The target is deoxyuridine 5'-triphosphate nucleotidohydrolase from Buchnera aphidicola subsp. Acyrthosiphon pisum.

Target sequence: MSNIEIKILDSRMKNNFSLPSYATLGSSGLDLRACLDETVKLKAHKTILIPTGIAIYIANPNITALILPRSGLGHKKGIVLGNLVGLIDSDYQGQLMISLWNRSDQDFYVNPHDRVAQIIFVPIIRPCFLLVKNFNETSRSKKGFGHSGVSGVI

Starting minibinder sequence: MDEELIQAIHRLARELSAAGHGGEPDPADFNIPELERQLEILRAKKPSLDPRDRAIVSALLDVVEDFLS

Structure prediction before any mutation:
């Protein structure tokens, strides 16, 4: 069981704070909520940067976090992330910021404390490299992308 | 999740995140063959995943497929 540190950076989140939680038993992500004083208009085809008022510190280098759109907003409303997917490295300690991109033709409104994104935690593979002079040959060998035809031609 | 799926998820996320600058990403800025290679792995493994992992994979597929459509 990994513990991930979470810090409340903005007092507006303290009075209504609840730890990110799964929305349902089968949910993949934890909700991230907008830290705003008032409703913000996200014009059609524009992006805005929404603060969450929180920071996390993963610390474990074998874990990363992904910030993803809410499924109901992306498909139904055309609200996605300006970076499509946010990638949070294990040593990042800054505020989680959400770039919302309105891909629709209609204005969208973000209210204070709205769920604007989700965050998930996934393992990563951290390889050790071994420097070699030559690879051991395989049947595929040098026949990568851009080559056609017969084994042994190169 | 097995190692192949973990790697596919991470490579996909890194490609998308690197091209996004907090603004409106352009498909021309992406390595489309790389994205499609990783999407194929996700699609192939999705049916065998438990509900939590399936939801993660589905969310990633939705993001990329909607963007490229």
């Amino acid at each position: 069981m990994s513990n991930i540190e979470i810090k409340i950076l903005d007092s507006r989140m303290k009075n209504n704070f609840s730890l990110p939680s799964y929305a349902t038993l089968g949910s993949s992500g934890l909700d991230l909520r907008a830290c705003l004083d008032e409703t913000v208009k996200l014009k059609a085809h524009k992006t805005i940067l929404i603060p969450t008022g929180i920071a996390i510190y993963i610390a474990n280098p074998n874990i990363t976090a992904l910030i993803l759109p809410r499924s109901g907003l992306g498909h139904k409303k055309g609200i996605v992330l300006g970076n499509l997917v946010g990638l949070i490295d294990s040593d990042y300690q800054g505020q989680l910021m959400i770039s919302l991109w309105n891909r629709s033709d209609q204005d969208f409104y973000v209210n204070p404390h709205d769920r604007v994104a989700q965050i998930i935690f996934v393992p990563i593979i951290r390889p050790c490299f071994l420097l070699v002079k030559n690879f051991n040959e395989t049947s595929r060998s040098k026949k990568g992308f851009g080559h056609s035809g017969v084994s042994g031609v190169i | 999740m097995d190692e192949e799926l973990i790697q596919a998820i991470h490579r996909l996320a890194r490609e998308l995140s690197a091209a996004g600058h907090g603004g409106e990403p352009d498909p021309a800025d992406f390595n489309i063959p790389e994205l499609e290679r990783q999407l194929e792995i996700l699609r192939a493994k999705k049916p065998s995943l438990d509900p939590r992992d399936r939801a993660i994979v589905s969310a990633l597929l939705d993001v990329v497929e909607d963007f490229l459509s």

All structures here are computer models, and every effect on binding is predicted from them rather than measured.

Round 1 tries Q7K+L60K+V63A on the starting design. Binder Q7, in helix 1, rests on target I125; in helix 3, L60 grazes target L68 and V85, and V63 sits against target P69 and L84. As a result of these substitutions, predicted affinity decreases sharply, and the starting design remains the running best. The variant has no reliable pose. A charge beside nonpolar residues and a smaller side chain at 63 could both be costly.

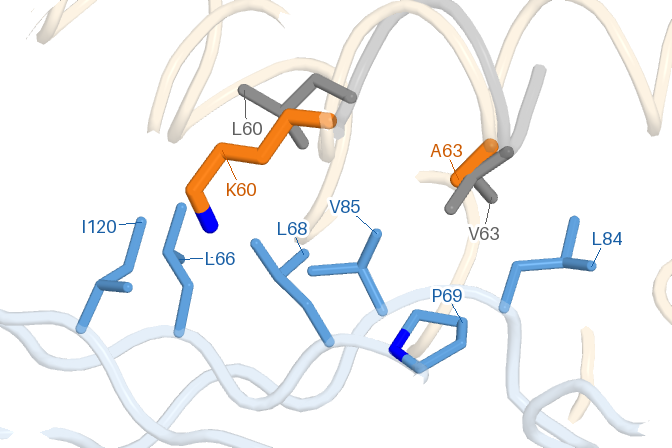
V63A and L60K, laid onto the earlier pose near target L68, P69, L84 and V85, with old side chains gray, new ones orange and target residues blue. Dashes in these pictures mark polar contacts in a single prediction; the text goes by what most predictions agree on, which may be fewer bonds.

Round 2 makes R52Y+I56V in helix 3. Binder R52 skims target Y22, G26 to S28 and F121, while I56 contacts target S28 and I120. Within the binder, this change greatly decreases predicted affinity and is dropped. No dependable placement emerges; valine may be too short to reach target I120, though tyrosine could equally be responsible.

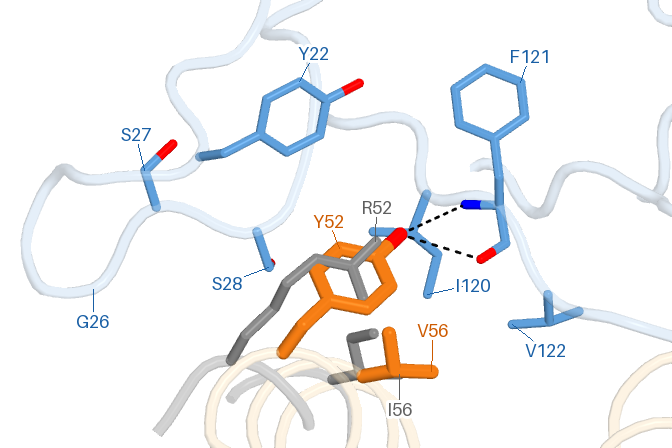
R52Y and I56V beside target Y22, S28, I120 and F121.

Round 3 puts E3V+I6L+Q7A into helix 1. All three original residues touch target I125, and I6 also meets target P123 and I124. In this variant, the binder's modelled hold on the target is weaker, so the running best stands. Its pose is uncertain, leaving no contacts to explain the loss.

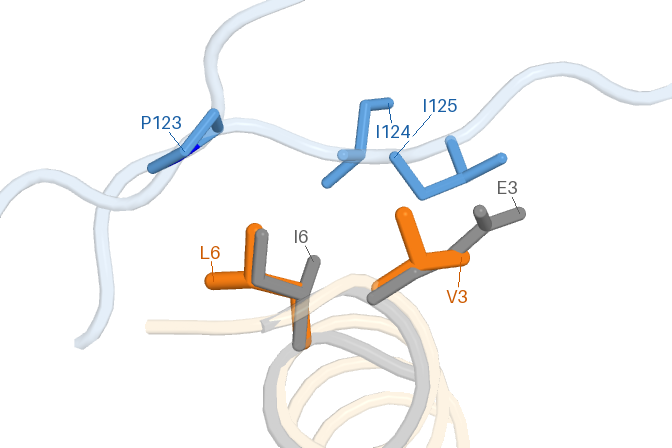
I6L and E3V beside target P123, I124 and I125.

Round 4 tests A13F+R14K+F67L. Binder A13 lies against target L66, R14 against target L87, and F67 against target L84 and W101. Against the running best, the variant loses heavily on predicted affinity and is set aside. It cannot be placed with confidence. Phenylalanine may crowd the space alanine fits, or leucine may cover the target tryptophan less well than a ring does.

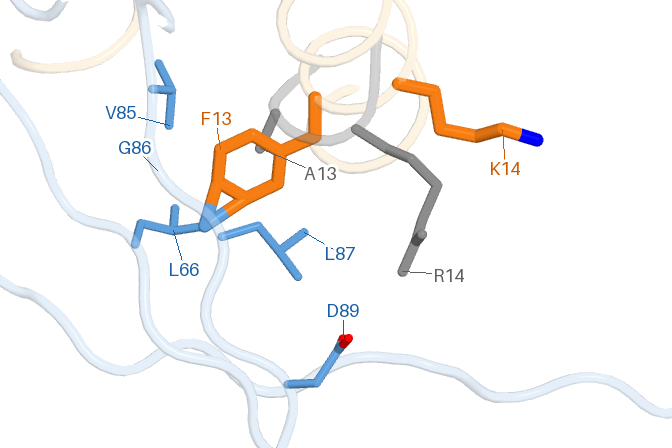
A13F and R14K near target L66, L87 and D89.

Round 5 introduces P25Q+R52E+L60W. Binder P25, in the loop after helix 1, nestles against target L84 and W101, whereas R52 and L60 make only glancing contact. Against the target, this form is predicted to perform far worse than the running best and is discarded. With no trustworthy pose, the lost proline, the reversed charge and the bulky tryptophan all remain possible causes.

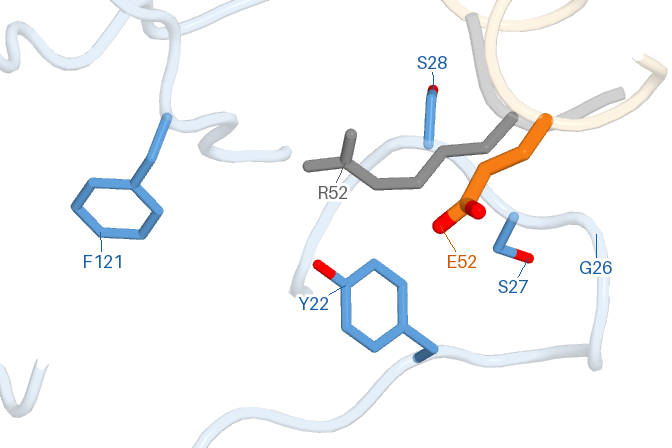
R52E, laid onto the earlier pose near target Y22, G26, S28 and F121.

Round 6 combines G20F+R52T+V63F. Binder G20 brushes target G82 and N83, R52 lies lightly around target G26, and V63 meets target P69 and L84. As a result of the substitutions, computed affinity falls steeply, and none is kept. The binding geometry is unresolved. Together with round 1, this suggests that position 63 suits a medium-sized side chain, although neither round isolates it.

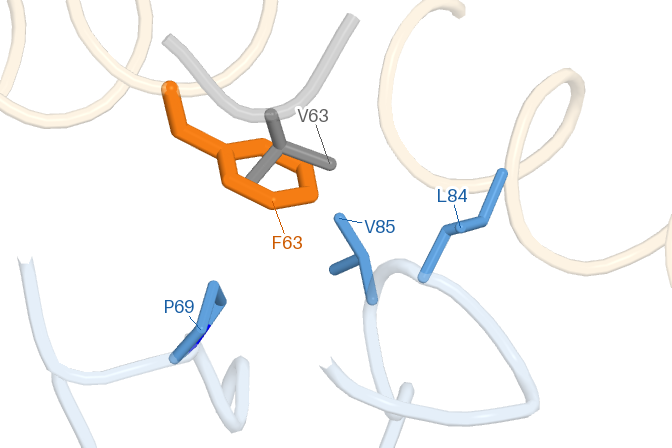
V63F beside target P69, L84 and V85.

Round 7 tries F30S+P51L+I56Q. Binder F30 grazes target L84, P51 grazes target G26, and I56 leans on target S28 and I120. The change greatly decreases the binder's expected affinity, leaving the running best in place. No reliable pose results, but polar glutamine is plausibly a poor partner for target I120.

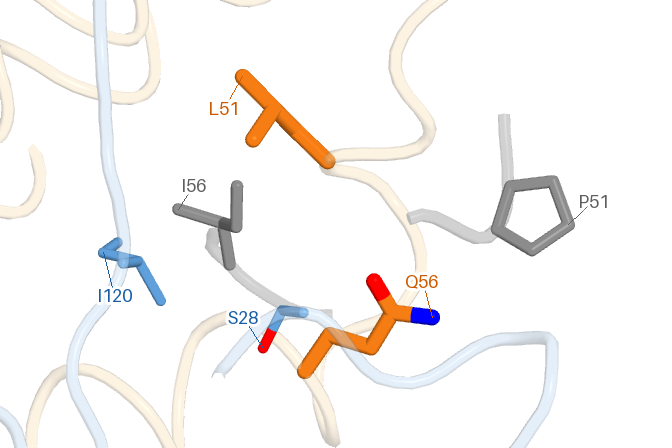
I56Q and P51L, laid onto the earlier pose with target S28 and I120.

Round 8 makes E24D+D66L. Binder E24 rests on target W101, and D66 has a backbone hydrogen bond to target R103. In this variant, the binder's predicted hold is weaker, and the pair is dropped. The pose is too uncertain to show whether the shorter acid at 24 or the lost charge at 66 matters.

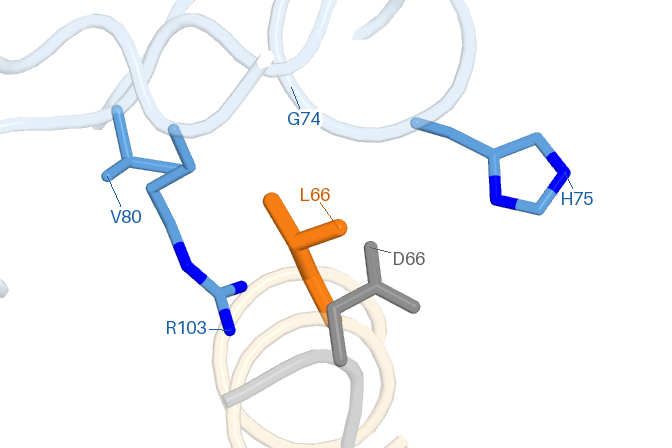
D66L near target G74, H75, V80 and R103.

Round 9 tests E24Q+A59M. Binder E24 rests on target W101, and A59, in helix 3, scarcely reaches target L68. Against the running best, the variant wins on predicted affinity and takes its place. Q24 keeps the tryptophan contact and hydrogen-bonds to target T47 and the backbone of target H45, while its own backbone bonds to that of target G82. M59 settles against target L68 and Q118. Elsewhere, binder R52 gains a hydrogen bond to the target F121 backbone and L60 meets target L66, while A55 and I56 leave target S28. The amide probably helps because it can donate hydrogen bonds, which a carboxylate cannot, and methionine probably fills space that alanine leaves open. Their contributions cannot be separated.

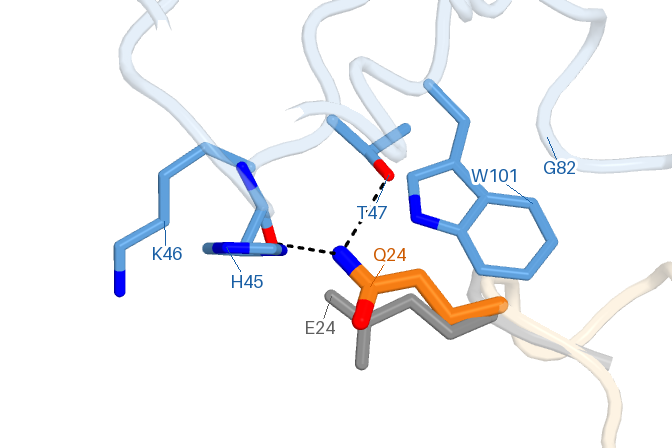
E24Q among target H45, T47, G82 and W101.

Round 10 adds I6A+Q7I+R14K to that design. Binder I6 touches target P123 to I125, Q7 touches target I125, and R14 lies on target L87 and now forms a salt bridge with target D89. Against the target, this form is predicted to perform better than the running best, and it is carried forward. A6 retains target P123 and I125, I7 sits on target I125, and K14 keeps target L87 without the salt bridge. Binder M59 also reaches target I120, and D66 and F67 gain backbone hydrogen bonds to target R103. Isoleucine may match nonpolar I125 better than glutamine does, and the smaller residue at 6 may let the binder settle differently.

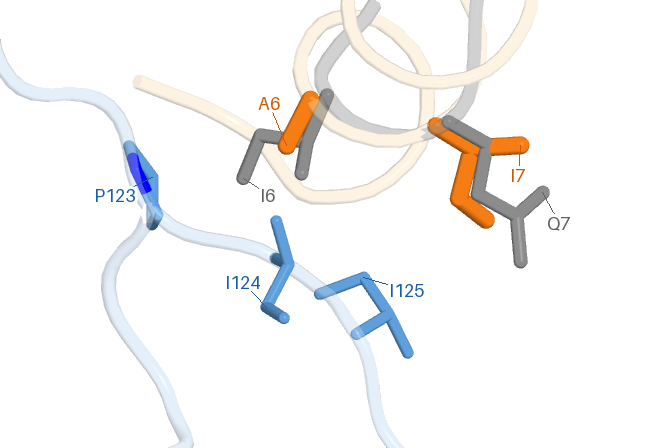
I6A and Q7I beside target P123, I124 and I125.

Round 11 applies Q24E+M59A, restoring two starting residues. Binder Q24 bonds to target H45, T47 and G82 and rests on target W101; M59 contacts target L68 and I120. As a result of the reversal, predicted affinity decreases sharply, so Q24 and M59 stay. E24 keeps only the tryptophan contact, and A59 hardly reaches target L68 and Q118. Binder K14 also leaves target L87, and F67 loses its bond to target R103. This supports the reading of round 9, again for the pair together.

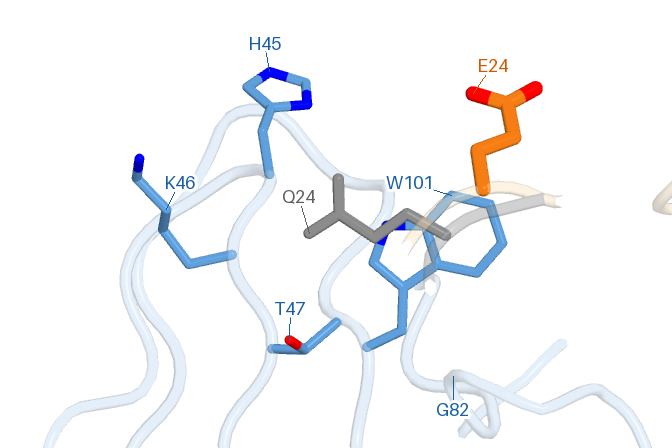
Q24E among target H45, T47, G82 and W101.

Round 12 introduces G22S+D26T+A55E, at two loop positions and one in helix 3, none in steady contact with the target. Within the binder, the change increases predicted affinity, giving a new running best. The new residues make no lasting contact either. Binder H10 gains target L87 and G23 gains a backbone hydrogen bond to target T47, while Q24 loses its bond to target G82 and M59 leaves target I120. The loop may shift favorably, but the contacts do not clearly explain the gain.

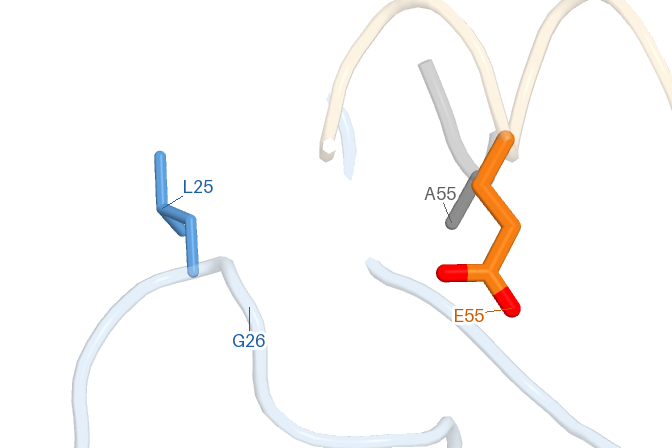
A55E with target L25 and G26.

Round 13 places R52V+I56F+M59L along helix 3. Binder R52 now lies against target L25 and G26, I56 against target I120, and M59 against target L68. In this variant, the binder's modelled hold is much weaker, and the running best is retained. No convincing pose emerges. All three replacements are hydrophobic, which suggests that this face needs particular lengths and shapes as well as nonpolar surface.

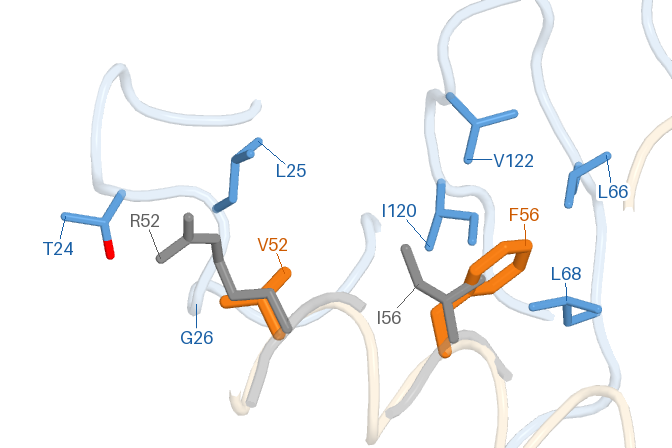
R52V and I56F, laid onto the earlier pose near target L25, G26, L68 and I120.

Round 14 tries M1I+E3K+F30A. Binder M1 touches target P123, E3 target I125, and F30 target L84. Against the running best, the variant loses by a wide margin on computed affinity and is not kept. I1 still meets target P123, but K3 and A30 have no stable contact. Binder A6 leaves target I125, and H10 and K14 leave target L87, while helix 3 gains contacts with target S28 and Q118. The binder seems to tip away from its helix 1 contacts, perhaps through the charge reversal or the missing ring.

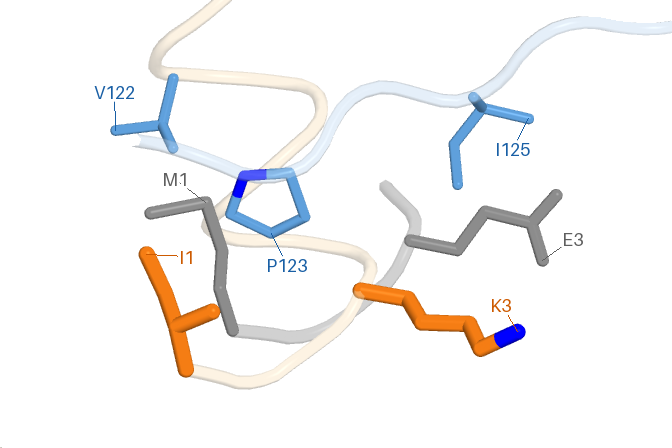
M1I and E3K near target V122, P123 and I125.

Round 15 tests S17T+L60Y+D66N. Binder S17 hydrogen-bonds to the backbone of target V85, L60 skims target L68 and V85, and D66 has its backbone bond to target R103. Against the target, this form is expected to perform far worse than the running best and is dropped. Its placement is unreliable. Threonine's extra methyl may disturb the bond at 17, or tyrosine may fit poorly at 60, where lysine and tryptophan also accompany large losses.

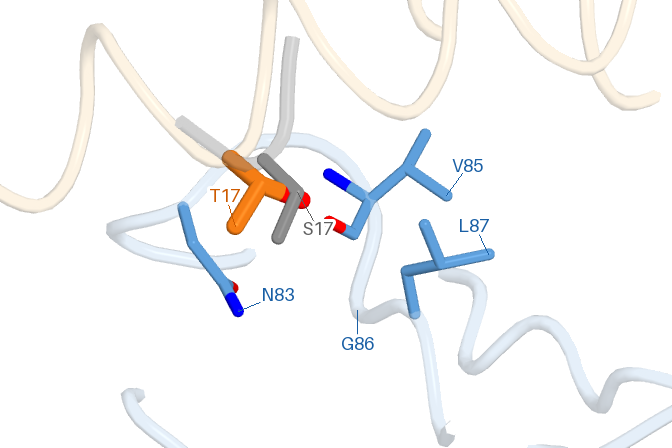
S17T, laid onto the earlier pose near target N83, V85, G86 and L87.

Round 16 makes Q24N+E40A+M59A. Binder Q24 bonds to target H45 and T47 and rests on target W101, E40 in helix 2 has no steady contact, and M59 meets target L68. As a result of these substitutions, predicted affinity decreases, and the running best stands. N24 keeps target T47 and W101 and makes a backbone bond with target G82, but misses target H45. A40 remains out of contact and A59 only grazes target L68; binder H10 loses target L87, and G23 its bond to target T47. The loss is milder than in round 11, which also includes M59A, so a shorter amide may preserve part of glutamine's role, although the backgrounds differ.

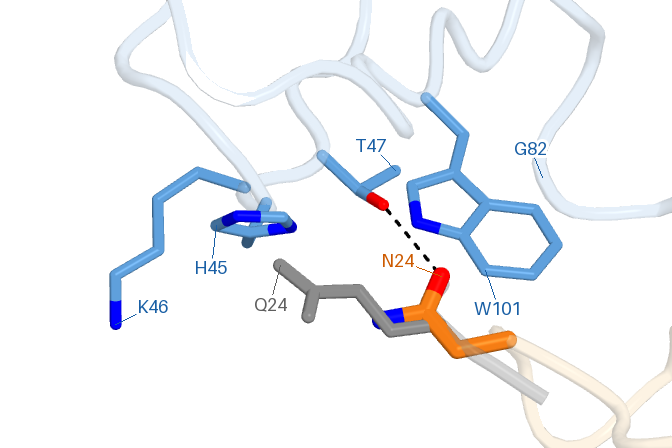
Q24N among target H45, T47, G82 and W101.

The best design overall comes from round 12. It carries I6A+Q7I+R14K+G22S+E24Q+D26T+A55E+A59M, has a confidently modelled interface, and is predicted to bind far better than the start.

Final sequence: MDEELAIAIHRLAKELSAAGHSGQPTPADFNIPELERQLEILRAKKPSLDPRDREIVSMLLDVVEDFLS

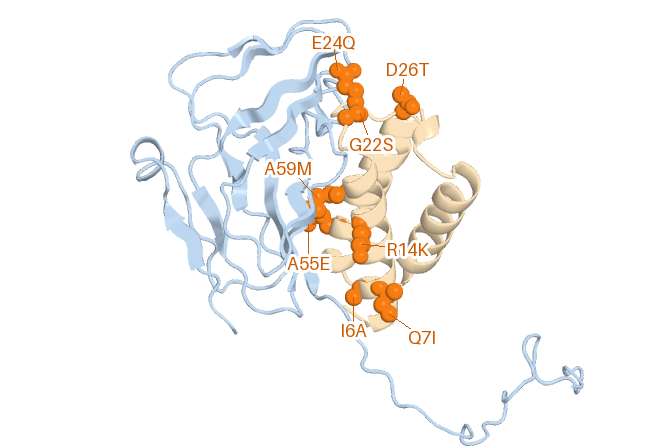
The whole final complex, with the target pale blue, the binder pale orange and side chains that differ from the start as orange spheres.

For this target, the predictions favor broad nonpolar contact supported by hydrogen bonds. The best-supported feature is the binder's pairing of glutamine at 24, an amide long enough to reach target H45 and T47 while lying on W101, with methionine at 59, a long, flexible side chain against target L68. In helix 1 they favor, as a set, a small residue at 6 and a branched hydrophobic one at 7 against the target's P123 to I125 stretch, with lysine at 14 on target L87. The set S22, T26 and E55 is also favored, apparently indirectly.

The remaining preferences are less certain, since they come from grouped substitutions or from the modelled contacts alone. Binder L16, P25, F30, V63 and F67 provide aliphatic and aromatic cover around target L84 and W101, and I56 covers target I120. Binder M1, E3 and H10 lie along target P123 to I125, R52 lies over target L25 and G26, a small hydroxyl at 17 bonds to the target V85 backbone, and D66 makes a backbone bond to target R103. The predictions disfavor combinations that put an acid at 24 with alanine at 59, shrink F30 or F67, resize V63, replace R52 or I56, add a bulky ring at 13, or put lysine or a large aromatic at 60.